User: The target is a bacterial DUF3168 domain-containing protein: MAIPATDYVRPVKKLLEQAQAACISAGVPAQIYTGTTYQGLAAVIPSLLVQSKGDPIAVVCYGGSTYGNKPRRESTISILVLQGHTRVASGTLDAISAAEKIVAELDDQIYQDTDGEWPITDHWRISSDEVIDIEDLQAAACVLVNFNVEDY

The starting minibinder is: RRRRRRSRSRESREELREALLEQLPELIQQYRRARNGPDGPRPSRRIFARIIIVAVFLAVVDYEDLVAD

Here is the predicted structure of the unmutated complex.
């Protein structure tokens, strides 16, 4: 089965909405990255870092889906937590705390949507996290949290 | 010591940016092969995360240039 022409057909839209809602519930403003390229992502990050001075902000990224049997769909969601360091003090810790709260909202959770023709039951699991700590990177704190989502 | 400090920092960032941009096509190719491969989506998730990290690094390098004195 070919992937739909839009990346935001109902199952994918629900994944992105679930992730964004979890970020907001954790107290972290969140934007959904609607592009498909790393160049597009890299282009929006500088303005987000300016906006995030002192406060973390999240970007929700869709990493694709595989469709099959058991599970019917397996999807990747990445959440990038960004915090500008122009007033460097505890930025890495703040971004880390924000990421931990987001994980607490999503990891090992089941989200259901019964409004469509096919019920969706998304099982969320963290697959990895990374603090992006590069020696020359002094202007920002960045934490990447990656999830595997399975719909059976 | 004083005379080259800013020049060294900028040169280091430019070198790192160039190195990342040279590696990126291979990383994207690895992602596509992993995503379409027989082992399912797990290998592609790791590579996707690496692509995001490269994008972040490139973006923050540009951001640091914008806020540098």
């Amino acid at each position: 089965m070919a992937i739909p022409a839009t990346d935001y057909v109902r199952p994918v839209k629900k994944l992105l909405e679930q992730a964004q809602a979890a970020c907001i519930s954790a107290g972290v403003p969140a934007q959904i990255y609607t592009g498909t390229t790393y160049q597009g992502l890299a282009a929006v990050i500088p303005s987000l870092l300016v906006q995030s001075k002192g406060d973390p902000i999240a970007v929700v990224c869709y990493g694709g889906s595989t469709y099959g049997n058991k599970p019917r769909r397996e999807s990747t969601i990445s959440i990038l937590v960004l915090q500008g360091h122009t007033r460097v003090a505890s930025g890495t810790l703040d971004a880390i705390s924000a990421a931990e709260k987001i994980v607490a909202e999503l990891d090992d959770q089941i989200y259901q949507d019964t409004d469509g023709e096919w019920p969706i039951t998304d099982h969320w699991r963290i697959s990895s996290d990374e603090v992006i700590d590069i020696e020359d990177l002094q202007a920002a704190a960045c934490v990447l949290v990656n999830f595997n989502v399975e719909d059976y | 010591r004083r005379r080259r400090r800013r020049s060294r920092s900028r040169e280091s960032r430019e070198e790192l940016r160039e190195a990342l941009l040279e590696q990126l096509p291979e990383l994207i190719q690895q992602y596509r092969r992993a995503r379409n491969g027989p082992d399912g989506p797990r290998p592609s998730r790791r590579i996707f995360a690496r692509i995001i990290i490269v994008a972040v690094f490139l973006a923050v390098v540009d951001y640091e240039d914008l806020v540098a004195d």

Expert: All the structures and outcomes discussed here come from computation, not measurement.

User: Does L24V leave the binder's predicted affinity intact?

Expert: It actually raises the predicted affinity. Leu24, in the binder's first helix, rests against the target's Tyr38, and the shorter valine does the same, so the contacts don't explain the gain. This variant becomes the working design.

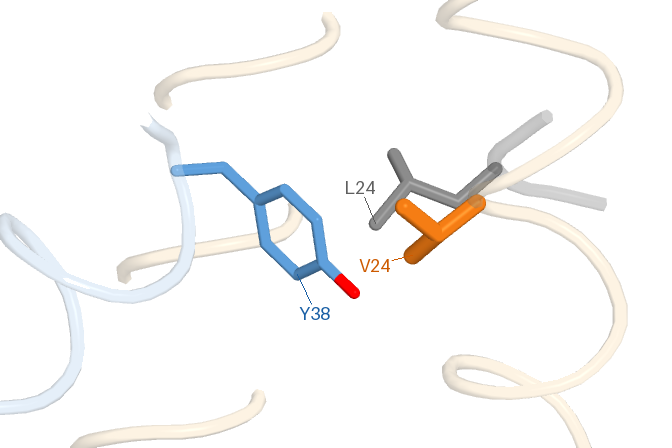
L24V beside the target's Tyr38, with the old side chain gray, the new one orange and target residues blue. Here and below, any dashes link polar atoms that lie close in one sampled model; only those that persist from model to model count as bonds in the text.

User: Could R13V/F57T/V60M give a tighter hold in the model?

Expert: Yes, a tighter hold is predicted. In the binder's first helix, Val13 reaches the target's Leu137, where arginine had no steady partner. In the second, Thr57 keeps the target's Ile134 but gives up Ile132, while Met60 trades Leu137 for Cys142 and stays on Ile134 and Ala140. Valine and flexible methionine plausibly suit this nonpolar patch, though no mutation can be credited separately. All three carry forward.

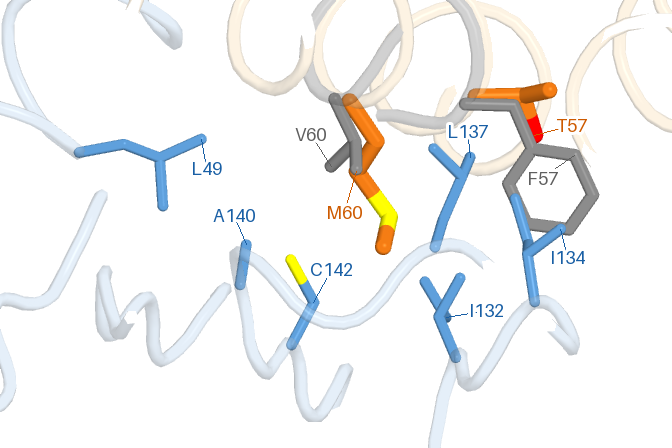
V60M and F57T with the target's Leu49, Ile132, Ile134, Leu137, Ala140 and Cys142.

User: What's the likely effect of F48K?

Expert: Likely a large loss in binding. Phe48, in the binder's second helix, lies across the target's Cys61, Tyr62 and Gly63. With lysine, the model cannot place the binder with any confidence. A flat ring probably covers this stretch of strand in a way a flexible, charged chain cannot. Phe48 stays.

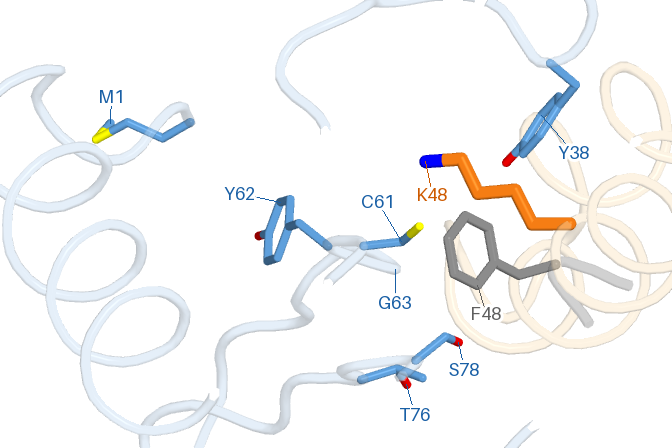
F48K with target residues including Cys61, Tyr62 and Gly63.

User: Would the binder be expected to bind better or worse after L21R/P25D/Y31W?

Expert: Worse, the prediction says. All three sit in the binder's first helix. Leu21 leans on the target's Tyr38, which arginine only grazes, and position 25 has no steady partner either way. Tyr31 hydrogen-bonds to the backbone of the target's Gly63, whereas tryptophan lacks the hydroxyl and finds no lasting contact. The binder also shifts on the target. Either lost contact could matter, and none of these mutations is kept.

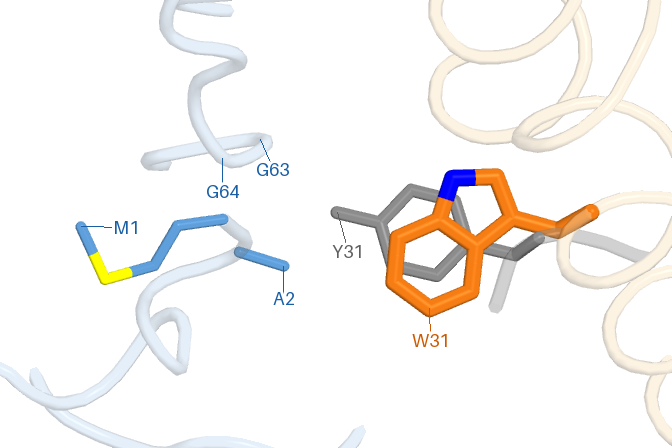
Y31W with the target's Met1, Ala2, Gly63 and Gly64.

User: Is predicted affinity preserved with T57R/L58I/A68N?

Expert: It goes up. In the binder's second helix, Arg57 keeps threonine's contact with the target's Ile134 and adds a hydrogen bond to the backbone of Asp133. Ile58 keeps the target's Ala42 but leaves Tyr38, and position 68 stays out of steady contact. The new bond may contribute, although the binder's Tyr31 loses its own bond to Gly63. This is the new working design.

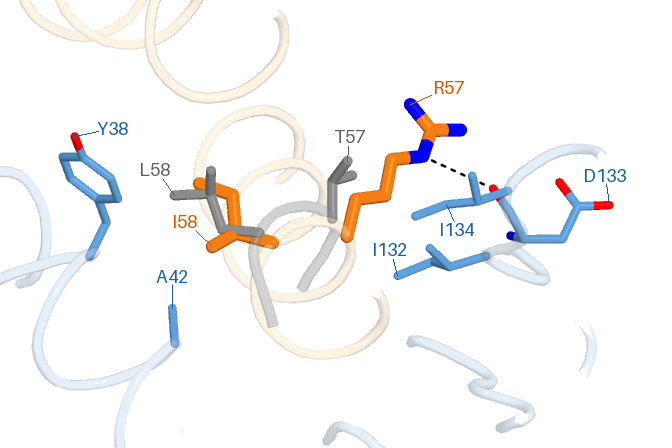
T57R and L58I with the target's Tyr38, Ala42, Ile132, Asp133 and Ile134.

User: Might R4P/I28E/V54T tighten the modelled hold?

Expert: No, the modelled hold is looser. Binder positions 4 and 54 have no steady target contact before or after. Glu28, in the first helix, still lies against the target's Tyr38 and adds a hydrogen bond to its backbone. Placing a charge where isoleucine sat might offset that bond, but the contacts give no clear cause. The variant is dropped.

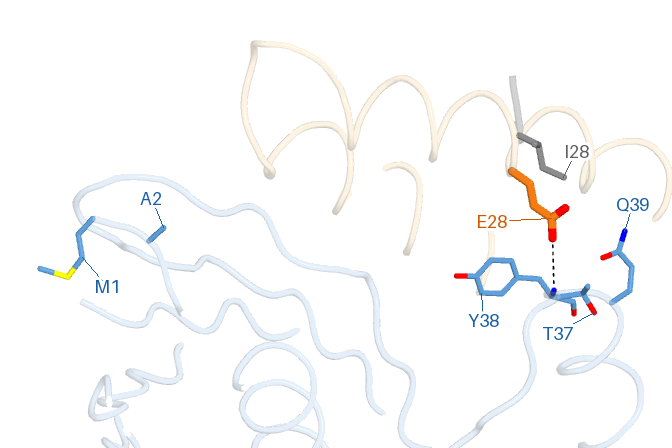
I28E with target residues including Thr37, Tyr38 and Gln39.

User: What is R8M/Y31W/E64I likely to do?

Expert: Likely weaken binding a great deal. Arg8, in a loop near the binder's start, forms a salt bridge with the target's Asp136, which uncharged methionine can only rest against. The binder's Ile64 keeps glutamate's contact with the target's Leu137 but loses Ala139. Trp31 has no steady partner, where tyrosine brushed the target, and the pose moves. The lost charge pair is one possible cause among several. The working design stands.

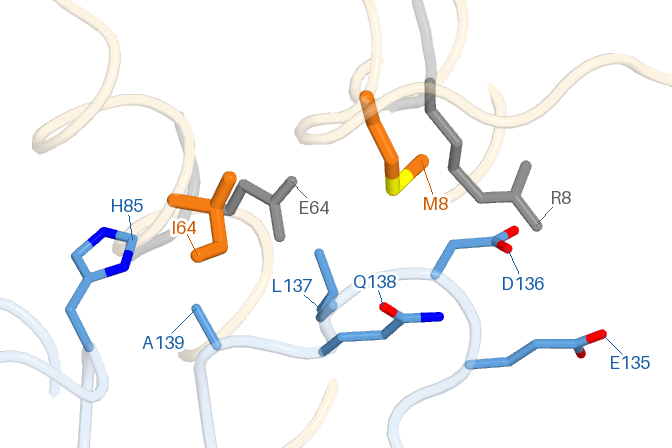
E64I and R8M with target residues including Asp136, Leu137 and Ala139.

User: Is binding predicted to be better or worse with Y31M/R42V/A55F?

Expert: Worse, by the prediction. The binder's Met31 only skims the target's Tyr38, and Val42 gives up arginine's salt bridge with the target's Glu74. Ala55, in the binder's second helix, sits against the target's Tyr38 and Leu41, while phenylalanine touches Tyr38, Gln39 and Ala42. The binder's Val24 and Ile28 lose Tyr38, perhaps crowded out by the new ring. These mutations are left behind.

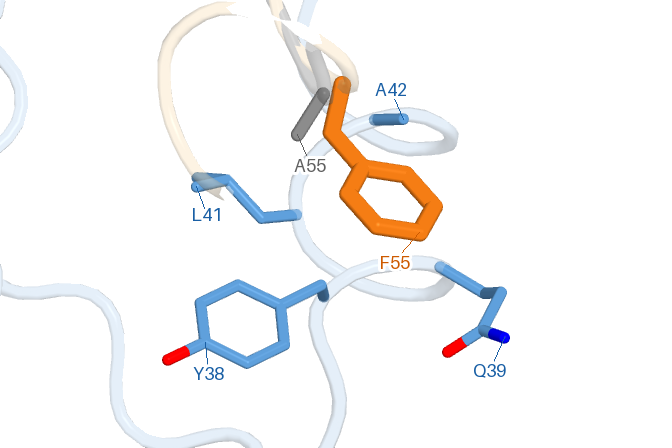
A55F with the target's Tyr38, Gln39, Leu41 and Ala42.

User: Does I28E/I52L leave the computed affinity intact?

Expert: Yes, it is computed to be about the same. The binder's Glu28 has just a glancing contact with the target's Tyr38. Ile52, in the binder's second helix, nestles among the target's Leu41, Cys61, Leu80 and Leu144, and leucine retains only Cys61. New nonpolar contacts from the binder's Val56 and Met60 may compensate. The working design is unchanged.

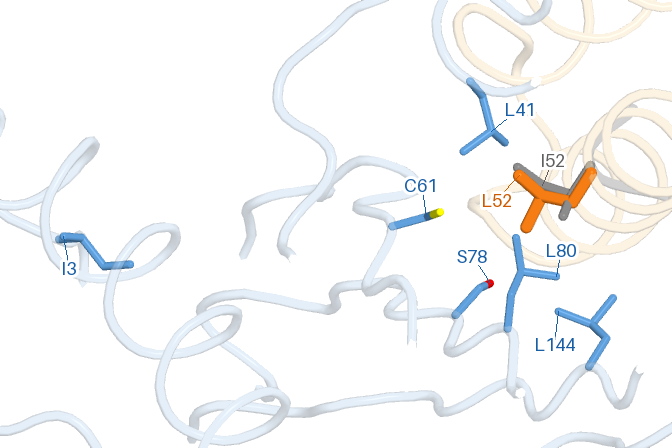
I52L with target residues including Leu41, Cys61, Leu80 and Leu144.

User: Could R35L/I52L give a tighter predicted hold?

Expert: No, a looser one is predicted. The binder's Leu52 again keeps only the target's Cys61. Arg35, in the binder's first helix, hydrogen-bonds to the backbone of the target's Ser65, which a leucine side chain cannot do. Since I52L was tolerated in the previous variant, that lost bond is the likelier cause, though it isn't isolated. The pair is not adopted.

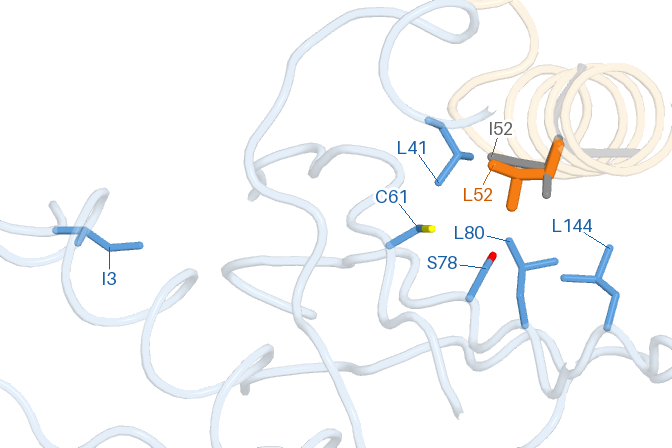
I52L near the target's Ile3, Leu41, Cys61, Ser78, Leu80 and Leu144.

User: What's the likely effect of I28E/Y31W?

Expert: Likely a large drop in binding. The binder settles differently, with its Glu28 against the target's Thr37 and Tyr38 and its Trp31 against Tyr33 and Thr36. Its second helix loses contacts with the target's Thr66, Glu74 and Leu144. Every variant with Trp31 has moved the pose and fared worse, suggesting the larger ring fits poorly, although it never appears alone. Neither mutation is kept.

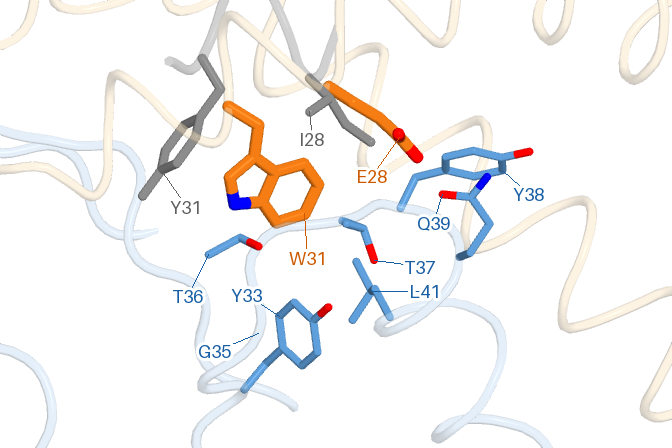
Y31W and I28E with target residues including Tyr33, Thr36, Thr37 and Tyr38, the old binder overlaid on the new pose.

User: Would the modelled binding be better or worse after R57N?

Expert: Worse, in the model. The binder's Asn57 still touches the target's Ile134 but loses the hydrogen bond to the Asp133 backbone. Threonine lacked that bond too, so arginine's long reach appears useful here. Arg57 stays.

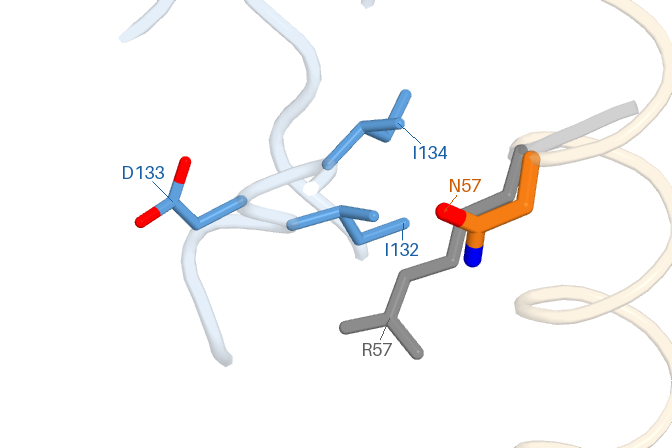
R57N with the target's Ile132, Asp133 and Ile134.

User: Does predicted affinity hold up under I52F?

Expert: No, it is predicted to fall sharply. Phe52 keeps the target's Cys61, Leu80 and Leu144 but loses Leu41. Nearby, the binder's Phe48 comes off the target's Tyr62, and its Ala55 comes off Leu41. Leucine gave up more of this position's contacts and could be tolerated, so the trouble is probably a bulky, rigid ring disturbing its neighbors. The variant is set aside.

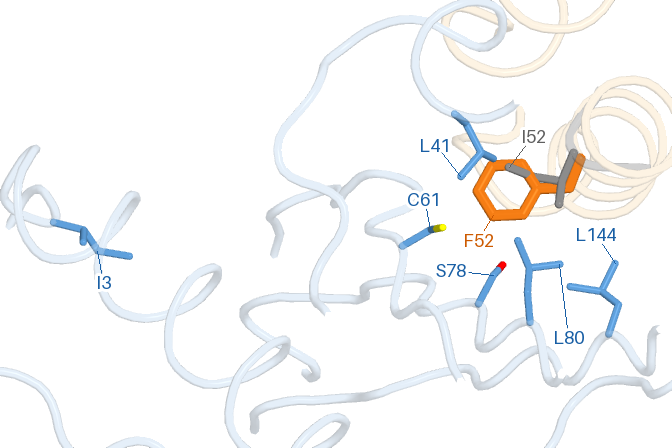
I52F with target residues including Leu41, Cys61, Leu80 and Leu144.

User: Could R4P/I52L strengthen the computed hold?

Expert: Yes, the computed hold is tighter. Pro4, in the binder's opening loop, has no steady target contact, just like the arginine it replaces. Leu52 once more touches only the target's Cys61, while the binder's Met60 gains Ile132 and Cys142. Slightly different seating of the helix may help, but both mutations also appeared in weaker variants and neither earns the credit alone. Both enter the working design.

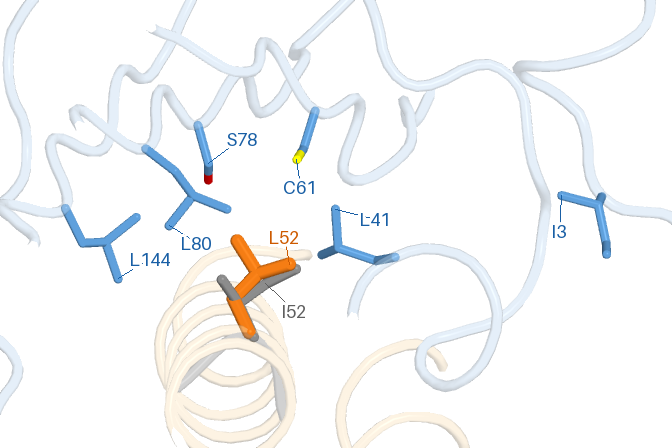
I52L among target residues including Cys61, Leu80 and Leu144.

User: What would V24L likely do?

Expert: Likely make no real change to binding. The restored leucine meets the target's Gln39 in place of Tyr38, while the binder's Phe48 and Ile51 pick up Tyr38. Valine's earlier advantage thus seems to depend on the surrounding design. Val24 is retained.

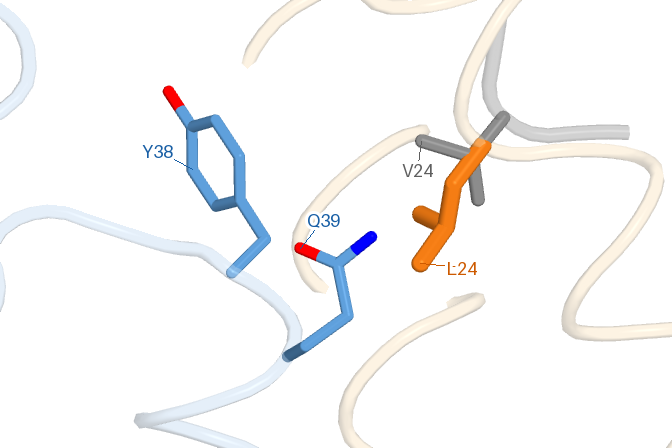
V24L with the target's Tyr38 and Gln39.

User: Should we expect better or worse binding after P41G?

Expert: Neither, it is expected to be similar. Pro41, in the binder's second helix, rests on the target's Thr66, which glycine hardly reaches without a side chain. That contact apparently contributes little. The working design keeps Pro41.

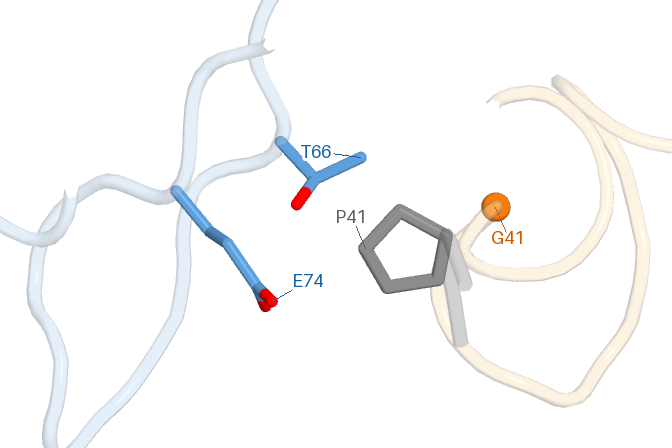
P41G with the target's Thr66 and Glu74.

User: Does V67L leave the predicted affinity intact?

Expert: Yes, the prediction is about the same. Val67, near the binder's end, brushes the target's Ala139, and leucine brushes His85 as well. Such light contacts probably leave little to gain from this swap. Val67 stays.

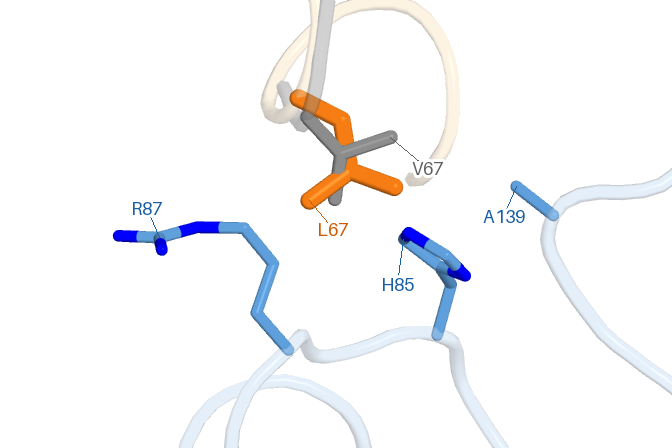
V67L with the target's His85, Arg87 and Ala139.

User: Which design is best overall?

Expert: The working design, carrying R4P/R13V/L24V/I52L/F57R/L58I/V60M/A68N, is predicted to bind far better than the start, with a confidently modelled interface. Its sequence is: RRRPRRSRSRESVEELREALLEQVPELIQQYRRARNGPDGPRPSRRIFARILIVAVRIAMVDYEDLVND

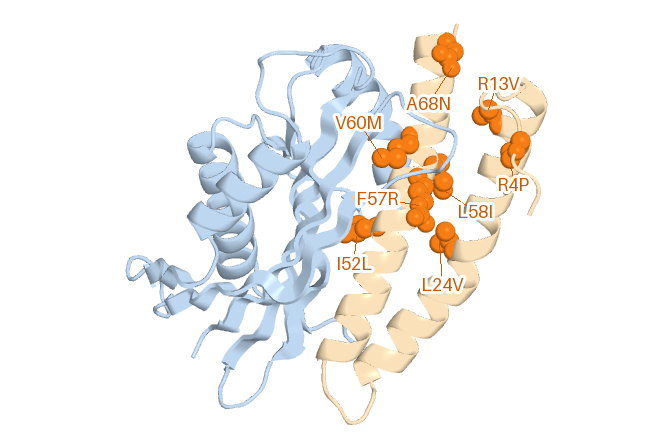
The whole final complex, with the target pale blue, the binder pale orange and side chains that differ from the start as orange spheres.

User: What does this target want from a binder?

Expert: The predictions favor a nonpolar face on the binder's second helix. That means an aromatic Phe48 over the target's Tyr62 and Gly63, leucine or isoleucine at 52 against Cys61, and probably a small residue at 55 beside Tyr38 and Leu41. The binder's Ile53, Val56 and Met60 cover the patch formed by the target's Ile132, Cys142 and Leu144. Its Ala59 and Tyr63, never varied, meet the target helix around Pro46. From the first helix, aliphatic side chains at 21, 24 and 28 rest on the target's Tyr38.

Around this core, the predictions favor arginines that reach polar partners. The clearest case is the binder's Arg57, bonded to the target's Asp133 backbone. Arg8 with Asp136 and Arg35 with the Ser65 backbone have support only from combined mutations, and Arg45 with Glu74 and Asn148 is untested.

The predictions argue against lysine at binder position 48, phenylalanine at 52 and asparagine at 57, and less directly against tryptophan at 31. Positions 41 and 67 appear forgiving of the changes tried.